# Exploring a nanobody interface with an addiction module antidote protein

The target is an addiction module antidote protein from Gammaproteobacteria.

Target sequence: MQSPEEVASYLNEALEDGDEALLLVALRRVAKNYPGGIRGLSNDLEMNRSSLNNALAPGGNPTIKTLRKIVDQLGYEIQLVPKQRNDHAEIT

Starting nanobody, numbered sequentially along the chain: QVQLVESGGGLVQAGDSLRLSCAASGLSIRLYTLGWFRQAPGREREFVASIRGGGITDYGTDSVKGRFAISRDNAKNTMYLQMNSLKPEDTAVYYCAARDFFGGPNDVQYWGQGTQVTVSS

Backbone model:
């Protein structure tokens, strides 16, 4: 049984290395497991079901606004985390 | 299209270590639960270990957990099983497996062909 923390880690890992296509695949899998599936999610978002399907489809390109709405309804939020600096201490 | 290819098996002595590898192609391992199963002669295939998105791991028994360590390298699209303190009862064919993150343990979608591990006393 996947906890919300496990799902968040899954989504964050899918986005690693900047591959937005993998994030959309992962989000669609999460959306299919939402109560009522894609249909239930679209109803709760008050979004046309075909629009939601297109946003999360292979090759989809949702706006930032649309992405935030979907992520928020799934129970998550988007945050920016500073990248870790490289420094030369590890070389020596 | 999807392939899982195991390597690293062999014949070793009790107490030795081996590292198995599972190289995946045709899927991104970040989206799957990957696992190792093993089957000894005359026995049912048994779960050894799994790793899934977010780096979450599970092990089949406490004896395995104390001796085996599953890991992965997302950049190489490869999963590993480090097997330490090997015992003759670890002798088996080891299989790499992949299933959907939300799938149950019986929902394996892809299997490798297996690699033989033989531990002599």
């Amino acid at each position: 049984m996947q906890s919300p923390e496990e799902v968040a880690s899954y989504l964050n890992e899918a986005l690693e290395d900047g591959d937005e296509a993998l994030l959309l695949v992962a989000l669609r899998r999460v959306a299919k497991n939402y109560p009522g599936g894609i249909r239930g999610l679209s109803n709760d978002l008050e979004m046309n079901r075909s629009s939601l399907n297109n946003a999360l489809a292979p090759g989809g390109n949702p706006t930032i606004k649309t992405l935030r709405k979907i992520v928020d309804q799934l129970g998550y939020e988007i945050q920016l985390v500073p990248k870790q600096r490289n420094d030369h201490a590890e070389i020596t | 299209q999807v392939q899982l290819v195991e390597s690293g098996g062999g014949l070793v002595q009790a107490g030795d270590s081996l590292r198995l590898s599972c190289a995946a192609s045709g899927l991104s391992i970040r989206l799957y639960t990957l696992g190792w199963f093993r089957q000894a002669p005359g026995r049912e295939r048994e779960f050894v270990a799994s790793i899934r998105g977010g780096g979450i791991t599970d092990y089949g028994t406490d004896s395995v957990k104390g001796r085996f360590a599953i890991s992965r390298d997302n950049a190489k699209n490869t999963m590993y099983l480090q097997m330490n303190s090997l015992k003759p009862e670890d002798t088996a064919v080891y299989y790499c497996a992949a299933r959907d993150f939300f799938g149950g343990p019986n929902d394996v979608q892809y299997w490798g062909q297996g690699t033989q591990v033989t531990v002599s006393s």

All structures and outcomes here are computed predictions, not laboratory measurements.

## 1. What do L31I and F102Y do together?

They leave predicted binding about the same, so the starting design remains the running best. In the binder's CDR1 loop, Leu31 packs against target Tyr10, Leu22, Val25, Ala26 and Arg29. Isoleucine fills much the same largely hydrophobic patch, trading Ala26 for Ala14.

In CDR3, Tyr102 keeps the phenylalanine's contacts with target Arg29, Val30 and Asn33 but exchanges Val7 for Gln2. Binder Tyr32 also gains a hydrogen bond to target Arg29. These conservative substitutions seem to shuffle contacts without adding much.

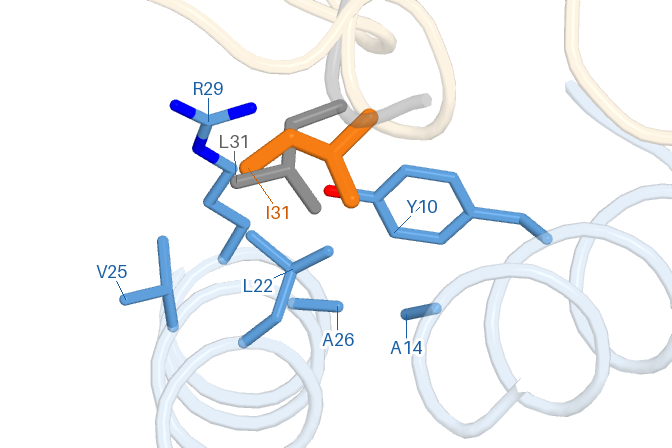
L31I is shown with the old side chain in gray, the new one in orange and target residues, including Tyr10, Leu22 and Val25, in blue. Here and below, any dashes link polar atoms that lie close in one sampled model; the text goes by what most predictions agree on, which may be fewer bonds.

## 2. How does the binder respond to L31D and F101Q?

It scores far below the running best. Leu31 normally occupies its hydrophobic patch, while Phe101 in CDR3 rests against target Gln2, Val7 and Tyr10. The variant cannot be placed reliably on the target. Burying a charge and a polar amide against these surfaces is probably costly, though their effects cannot be separated.

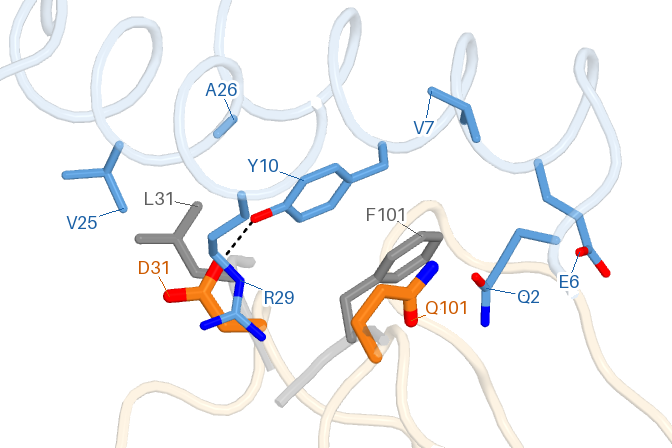
L31D and F101Q appear with target residues including Val7, Tyr10, Val25 and Arg29.

## 3. What happens with R30I and Q109E?

The pair is predicted to improve binding, and both substitutions enter the running best. In CDR1, Arg30 lies against target Glu13, hydrogen-bonds to the Glu16 backbone and forms a salt bridge with Asp17. Ile30 gives up those polar links and packs against target Glu13, Ala14, Asp17 and Leu22.

A compact hydrophobic group may suit this helical surface better than a flexible, charged one. Binder position 109 in CDR3 makes no consistent target contact before or after, so Ile30 is the likelier contributor, but it is not tested alone.

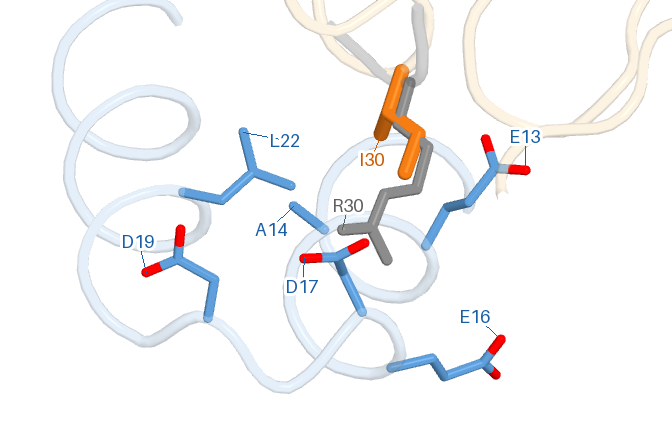
R30I is shown beside target residues including Glu13, Ala14, Asp17 and Leu22.

## 4. Where do I30G and F101Y lead?

They produce a much poorer predicted binder. Glycine removes the side chain that reaches target Ala14 and Leu22, and tyrosine adds a hydroxyl to the ring beside target Val7 and Tyr10. No dependable complex emerges, so lost packing and a poorly accommodated hydroxyl both remain possible causes.

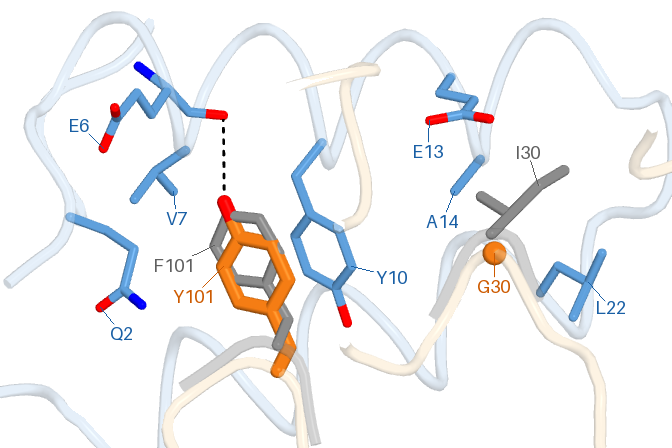
F101Y and I30G appear with target residues including Val7, Tyr10, Ala14 and Leu22.

## 5. What does F102S do on its own?

It is expected to reduce affinity, so the binder keeps Phe102. The ring lies against target Val7, Arg29, Val30 and Asn33, whereas serine only grazes Gln2 and Asn33. A small polar side chain apparently cannot cover the two valines as the ring does.

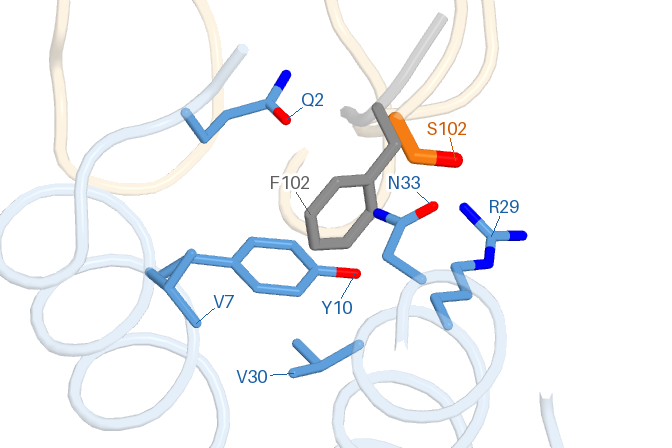
F102S is shown with target residues including Val7, Arg29, Val30 and Asn33.

## 6. How do R52I and G53N fare in CDR2?

The variant scores above the running best and replaces it. Ile52 packs against target Glu6, where Arg52 forms a salt bridge. Binder Gly53 hardly reaches the target, but Asn53 lies against target Ser9, Tyr10 and Glu13 and hydrogen-bonds to Glu13.

Elsewhere, binder Phe102 gains contact with target Tyr10, while target Arg29 loses its packing with binder Tyr32 and its hydrogen bond to the Leu31 backbone. Filling the space beside the helix plausibly outweighs these losses, although neither substitution is isolated.

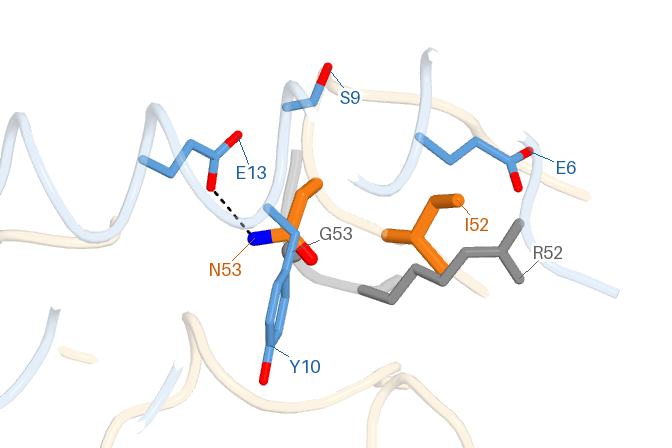
G53N and R52I appear beside target Glu6, Ser9, Tyr10 and Glu13.

## 7. What comes of pairing L31I with Y32S?

This CDR1 pair is predicted to impair binding severely. Beforehand, Leu31 fills its patch and Tyr32 only brushes target Arg29; afterward, the binder's placement is uncertain. Since L31I is tolerated in trial 1, suspicion falls on Y32S or the combination. The tyrosine may support the loop's shape, but its slight target contact does not explain the drop.

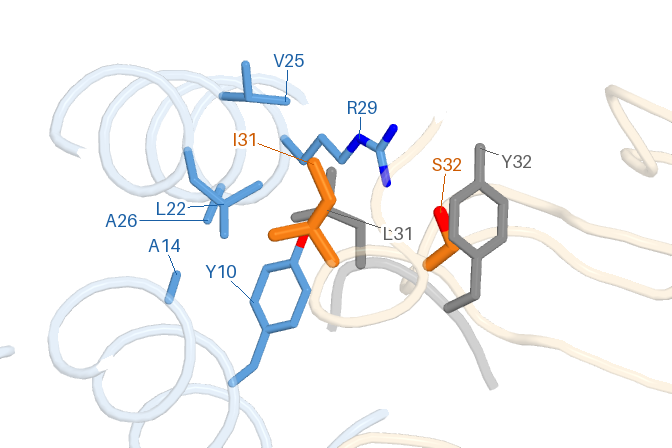
L31I and Y32S are shown with target residues including Tyr10, Leu22, Val25 and Arg29.

## 8. How do D100Y and F101T affect the design?

It scores far below the running best. In CDR3, Asp100 forms a salt bridge with target Arg29, and Phe101 now packs against target Glu6 as well as Gln2, Val7 and Tyr10. Tyrosine lacks the charge and threonine lacks the broad ring. Either loss could explain why the variant has no reliable modelled position.

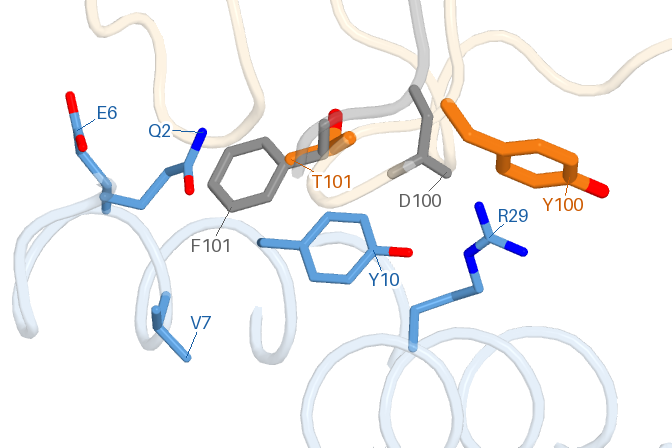
F101T and D100Y appear with target Gln2, Glu6, Val7, Tyr10 and Arg29.

## 9. What about G54A with F101I?

Together they are expected to reduce affinity sharply. The backbone of Gly54 in CDR2 hydrogen-bonds to target Glu13, while Ala54 makes no lasting contact. Ile101 retains the backbone hydrogen bond to target Gln2 and packs against Gln2 and Tyr10, but no longer reaches Glu6 or Val7.

Binder Leu31 regains its backbone bond to target Arg29, yet it and binder Asn53 both lose some packing. The weakened fit appears to extend beyond the substituted positions.

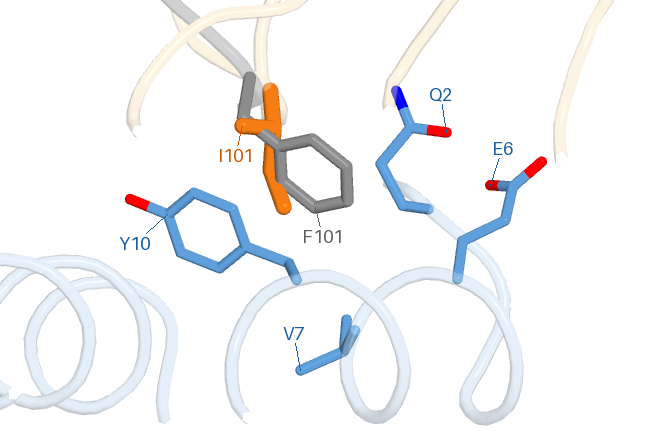
F101I is shown against target Gln2, Glu6, Val7 and Tyr10.

## 10. What follows from I52R and G54S?

The result is a far poorer predicted binder. Arg52 restores the salt bridge to target Glu6, but Ser54 loses the backbone bond to target Glu13 and merely skims Glu6 and Ser9. Binder Asn53 also loses its Glu13 hydrogen bond and Ser9 packing. The recovered charge pair seemingly cannot make up for a less snug CDR2.

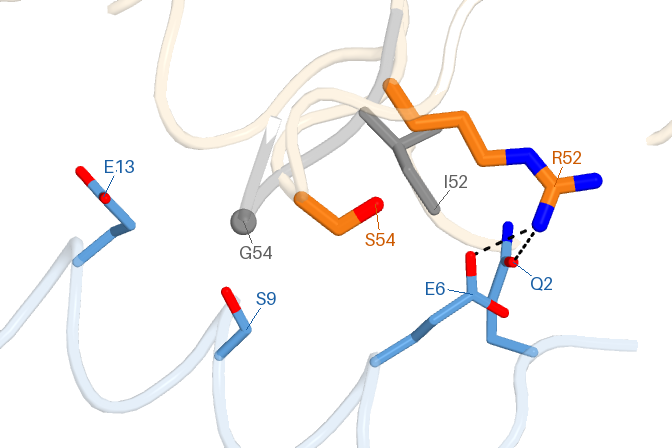
I52R and G54S appear with target Gln2, Glu6, Ser9 and Glu13.

## 11. What is the effect of F101S alone?

It is predicted to impair binding greatly. Phenylalanine's packing against target Gln2, Glu6, Val7 and Tyr10, along with its backbone bond to Gln2, dwindles to a faint touch on Tyr10. Neighboring binder Phe102 also loses target Val7. This single substitution points to the Phe101 ring as an anchor for CDR3.

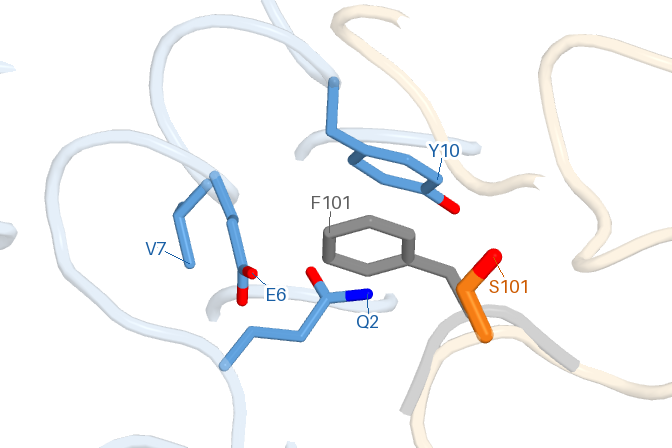
F101S is shown with target Gln2, Glu6, Val7 and Tyr10.

## 12. How does L31I combine with F101V?

The combination scores far below the running best. Binder Leu31 and Phe101 both lean on target Tyr10, and their replacements yield no trustworthy arrangement. Valine is hydrophobic but much smaller than phenylalanine. Given the earlier tolerance of L31I, lost reach at position 101 is the likelier cause.

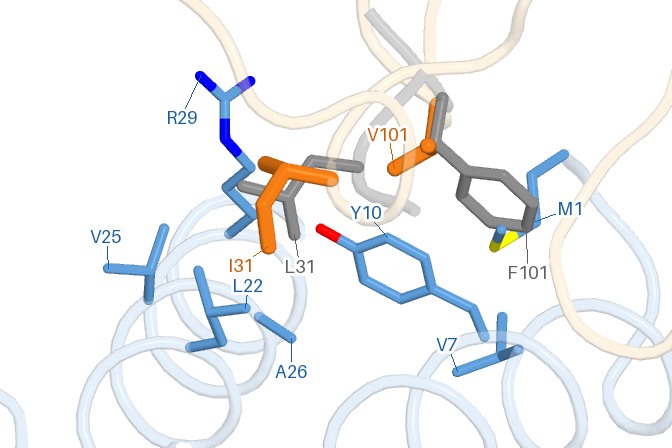
L31I and F101V appear with target residues including Val7, Tyr10, Leu22 and Val25.

## 13. What does G54A do by itself?

It makes a poorer predicted binder. Ala54 keeps the backbone hydrogen bond to target Glu13, and binder Leu31 regains one to target Arg29, so the contacts do not explain the decline. Glycine may allow a loop conformation that other residues find strained. The larger drop in trial 9 suggests that F101I adds a cost there.

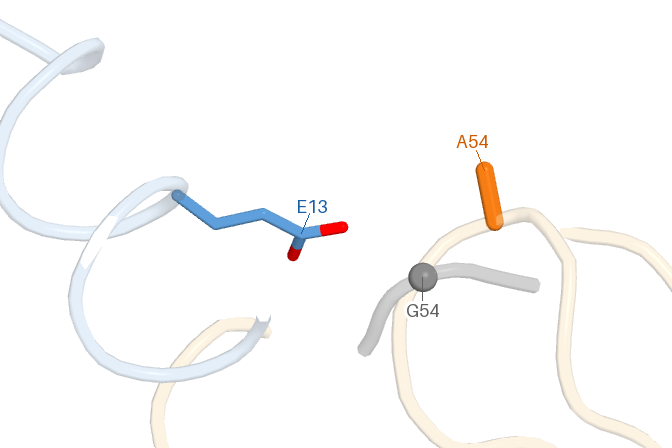
G54A is shown near target Glu13, with the old binder laid onto the new pose.

## 14. How does D100I fare?

It is expected to reduce affinity substantially. Isoleucine cannot replace the salt bridge between binder Asp100 and target Arg29, and the variant finds no well-defined position on the target. With nothing else changed, this suggests that the carboxylate is an important partner for that arginine.

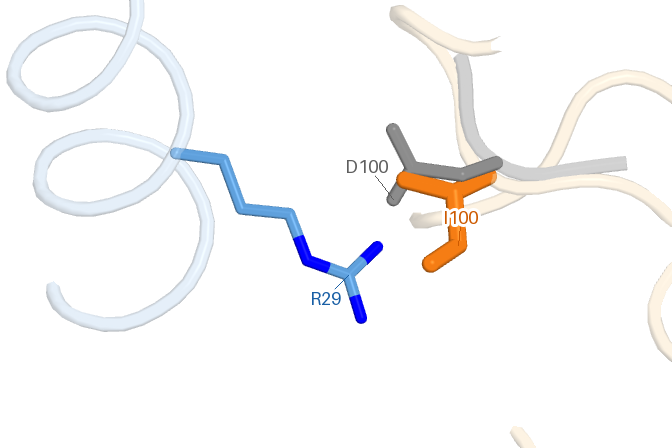
D100I appears beside target Arg29.

## 15. What happens with S28N?

Predicted binding is essentially unchanged, and the running best keeps Ser28. Both serine and asparagine at this CDR1 position rest against target Leu22. Exchanging one small polar group for another appears to offer nothing new.

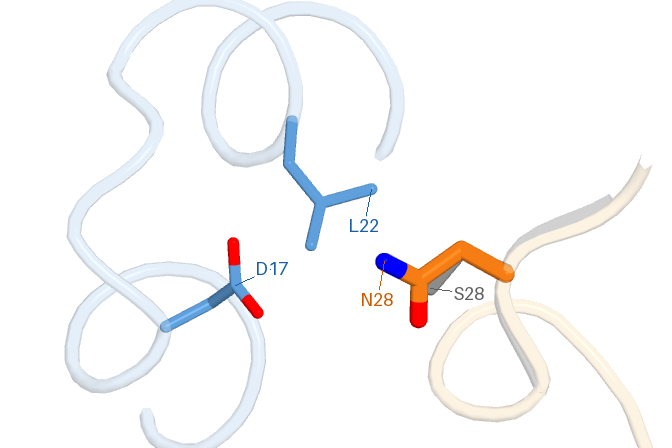
S28N is shown with target Asp17 and Leu22.

## 16. What do I30G and D100Y do as a pair?

They are predicted to impair binding heavily. Glycine cannot reproduce Ile30's packing around target Ala14 and Leu22, and tyrosine cannot form Asp100's salt bridge to target Arg29. The resulting complex is too uncertain to read. Trial 14 suggests that losing the aspartate could suffice, which leaves the cost of I30G unknown.

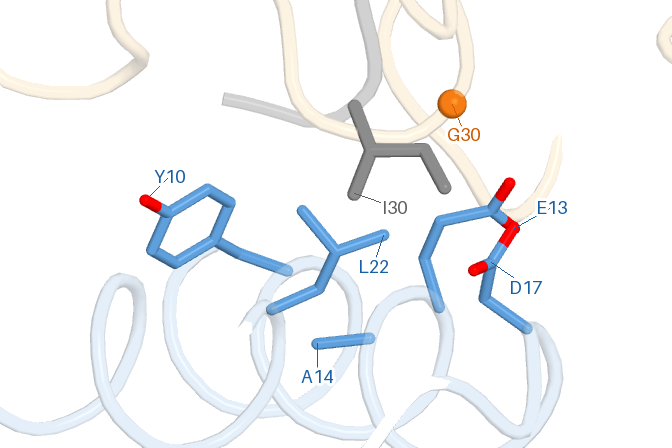
I30G appears with target Tyr10, Glu13, Ala14, Asp17 and Leu22.

## 17. Where do N53D and F101L take the design?

It scores far below the running best, with no convincing placement on the target. Binder Asn53 hydrogen-bonds to target Glu13, whereas aspartate would bring a like charge close to it. Leucine at binder position 101 lacks the flat ring that lies against target Val7 and Tyr10. Repulsion, poorer packing or both may be responsible.

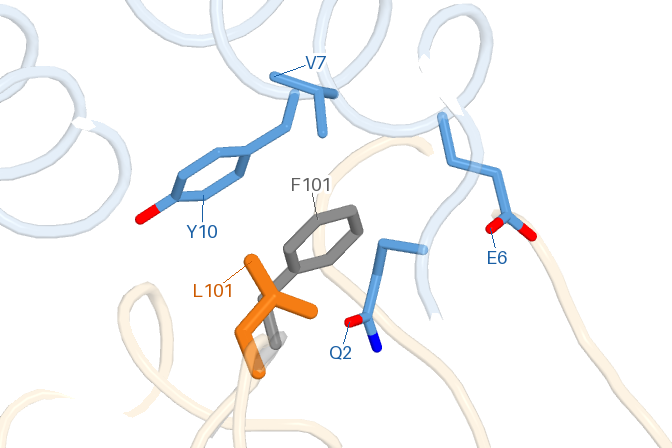
F101L is shown beside target Gln2, Glu6, Val7 and Tyr10.

## 18. What does I56K change?

It is expected to enhance affinity and joins the running best. In CDR2, Ile56 simply packs against target Glu6, while Lys56 forms a salt bridge with it. That glutamate has lacked such a partner since R52I. Lysine plausibly helps by supplying the charge from another position while leaving the contacts of binder Asn53 and Gly54 intact.

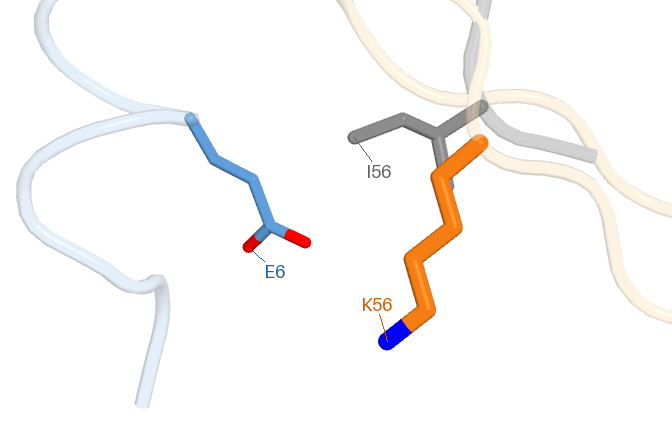
I56K appears next to target Glu6.

## 19. How do N53Q and G54E play out?

They give a much poorer predicted binder and are not kept. Gln53 hydrogen-bonds to target Ser9 but loses asparagine's packing and its bond to target Glu13. Glu54 loses the backbone bond to Glu13 and scarcely contacts it.

Gains elsewhere, including a salt bridge from binder framework Arg72 to target Glu13, do not compensate. The longer side chains may fit poorly, and the added negative charge may be unwelcome beside an acidic helix.

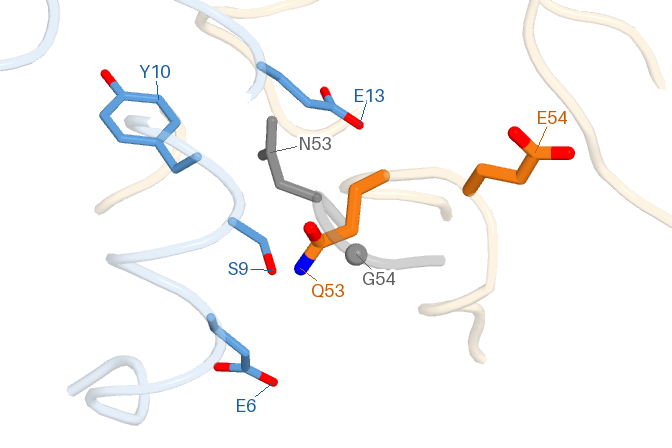
N53Q and G54E are shown with target Glu6, Ser9, Tyr10 and Glu13.

## What this target wants from a binder

The best design overall carries R30I, R52I, G53N, I56K and Q109E. It scores far above the starting nanobody, and its interface is predicted with confidence.

Final sequence: QVQLVESGGGLVQAGDSLRLSCAASGLSIILYTLGWFRQAPGREREFVASIINGGKTDYGTDSVKGRFAISRDNAKNTMYLQMNSLKPEDTAVYYCAARDFFGGPNDVEYWGQGTQVTVSS

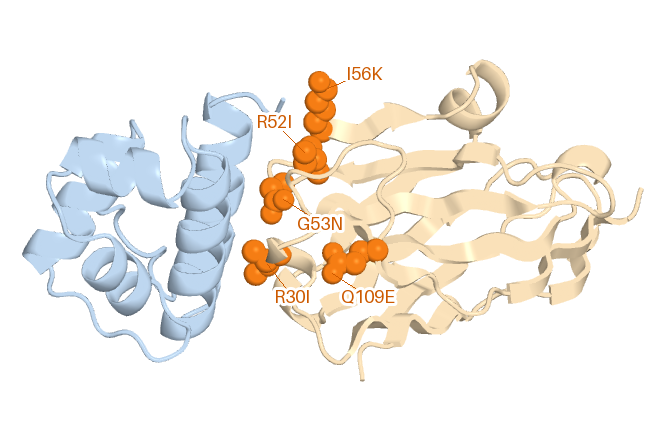
The whole final complex shows the target in pale blue and the binder in pale orange, with side chains that differ from the start as orange spheres.

The predictions favor hydrophobic packing across the target's helices. In CDR1, aliphatic Ile30 and Leu31 cover the patch around target Ala14, Leu22 and Val25. In CDR3, aromatic Phe101 and Phe102 cover target Val7, Tyr10 and Val30. Ile31 and Tyr102 are tolerated together in the starting design, but every variant that replaces Phe101 scores far lower, although only serine is tested there alone.

Around that core, the predictions favor matched charges and hydrogen bonds: binder Asp100 with target Arg29, binder Lys56 with target Glu6, and binder Asn53, framework Asn74 and the Gly54 backbone with target Glu13. Binder Ile52 adds packing beside the lysine's salt bridge.

The clearest changes to avoid, by these predictions, are shrinking either phenylalanine to a small polar residue, replacing Asp100 with a hydrophobic one, and adding a side chain at Gly54. Acidic residues at binder positions 31 and 53, glycine at 30 and serine at 32 also look unfavorable, though that evidence comes only from paired substitutions.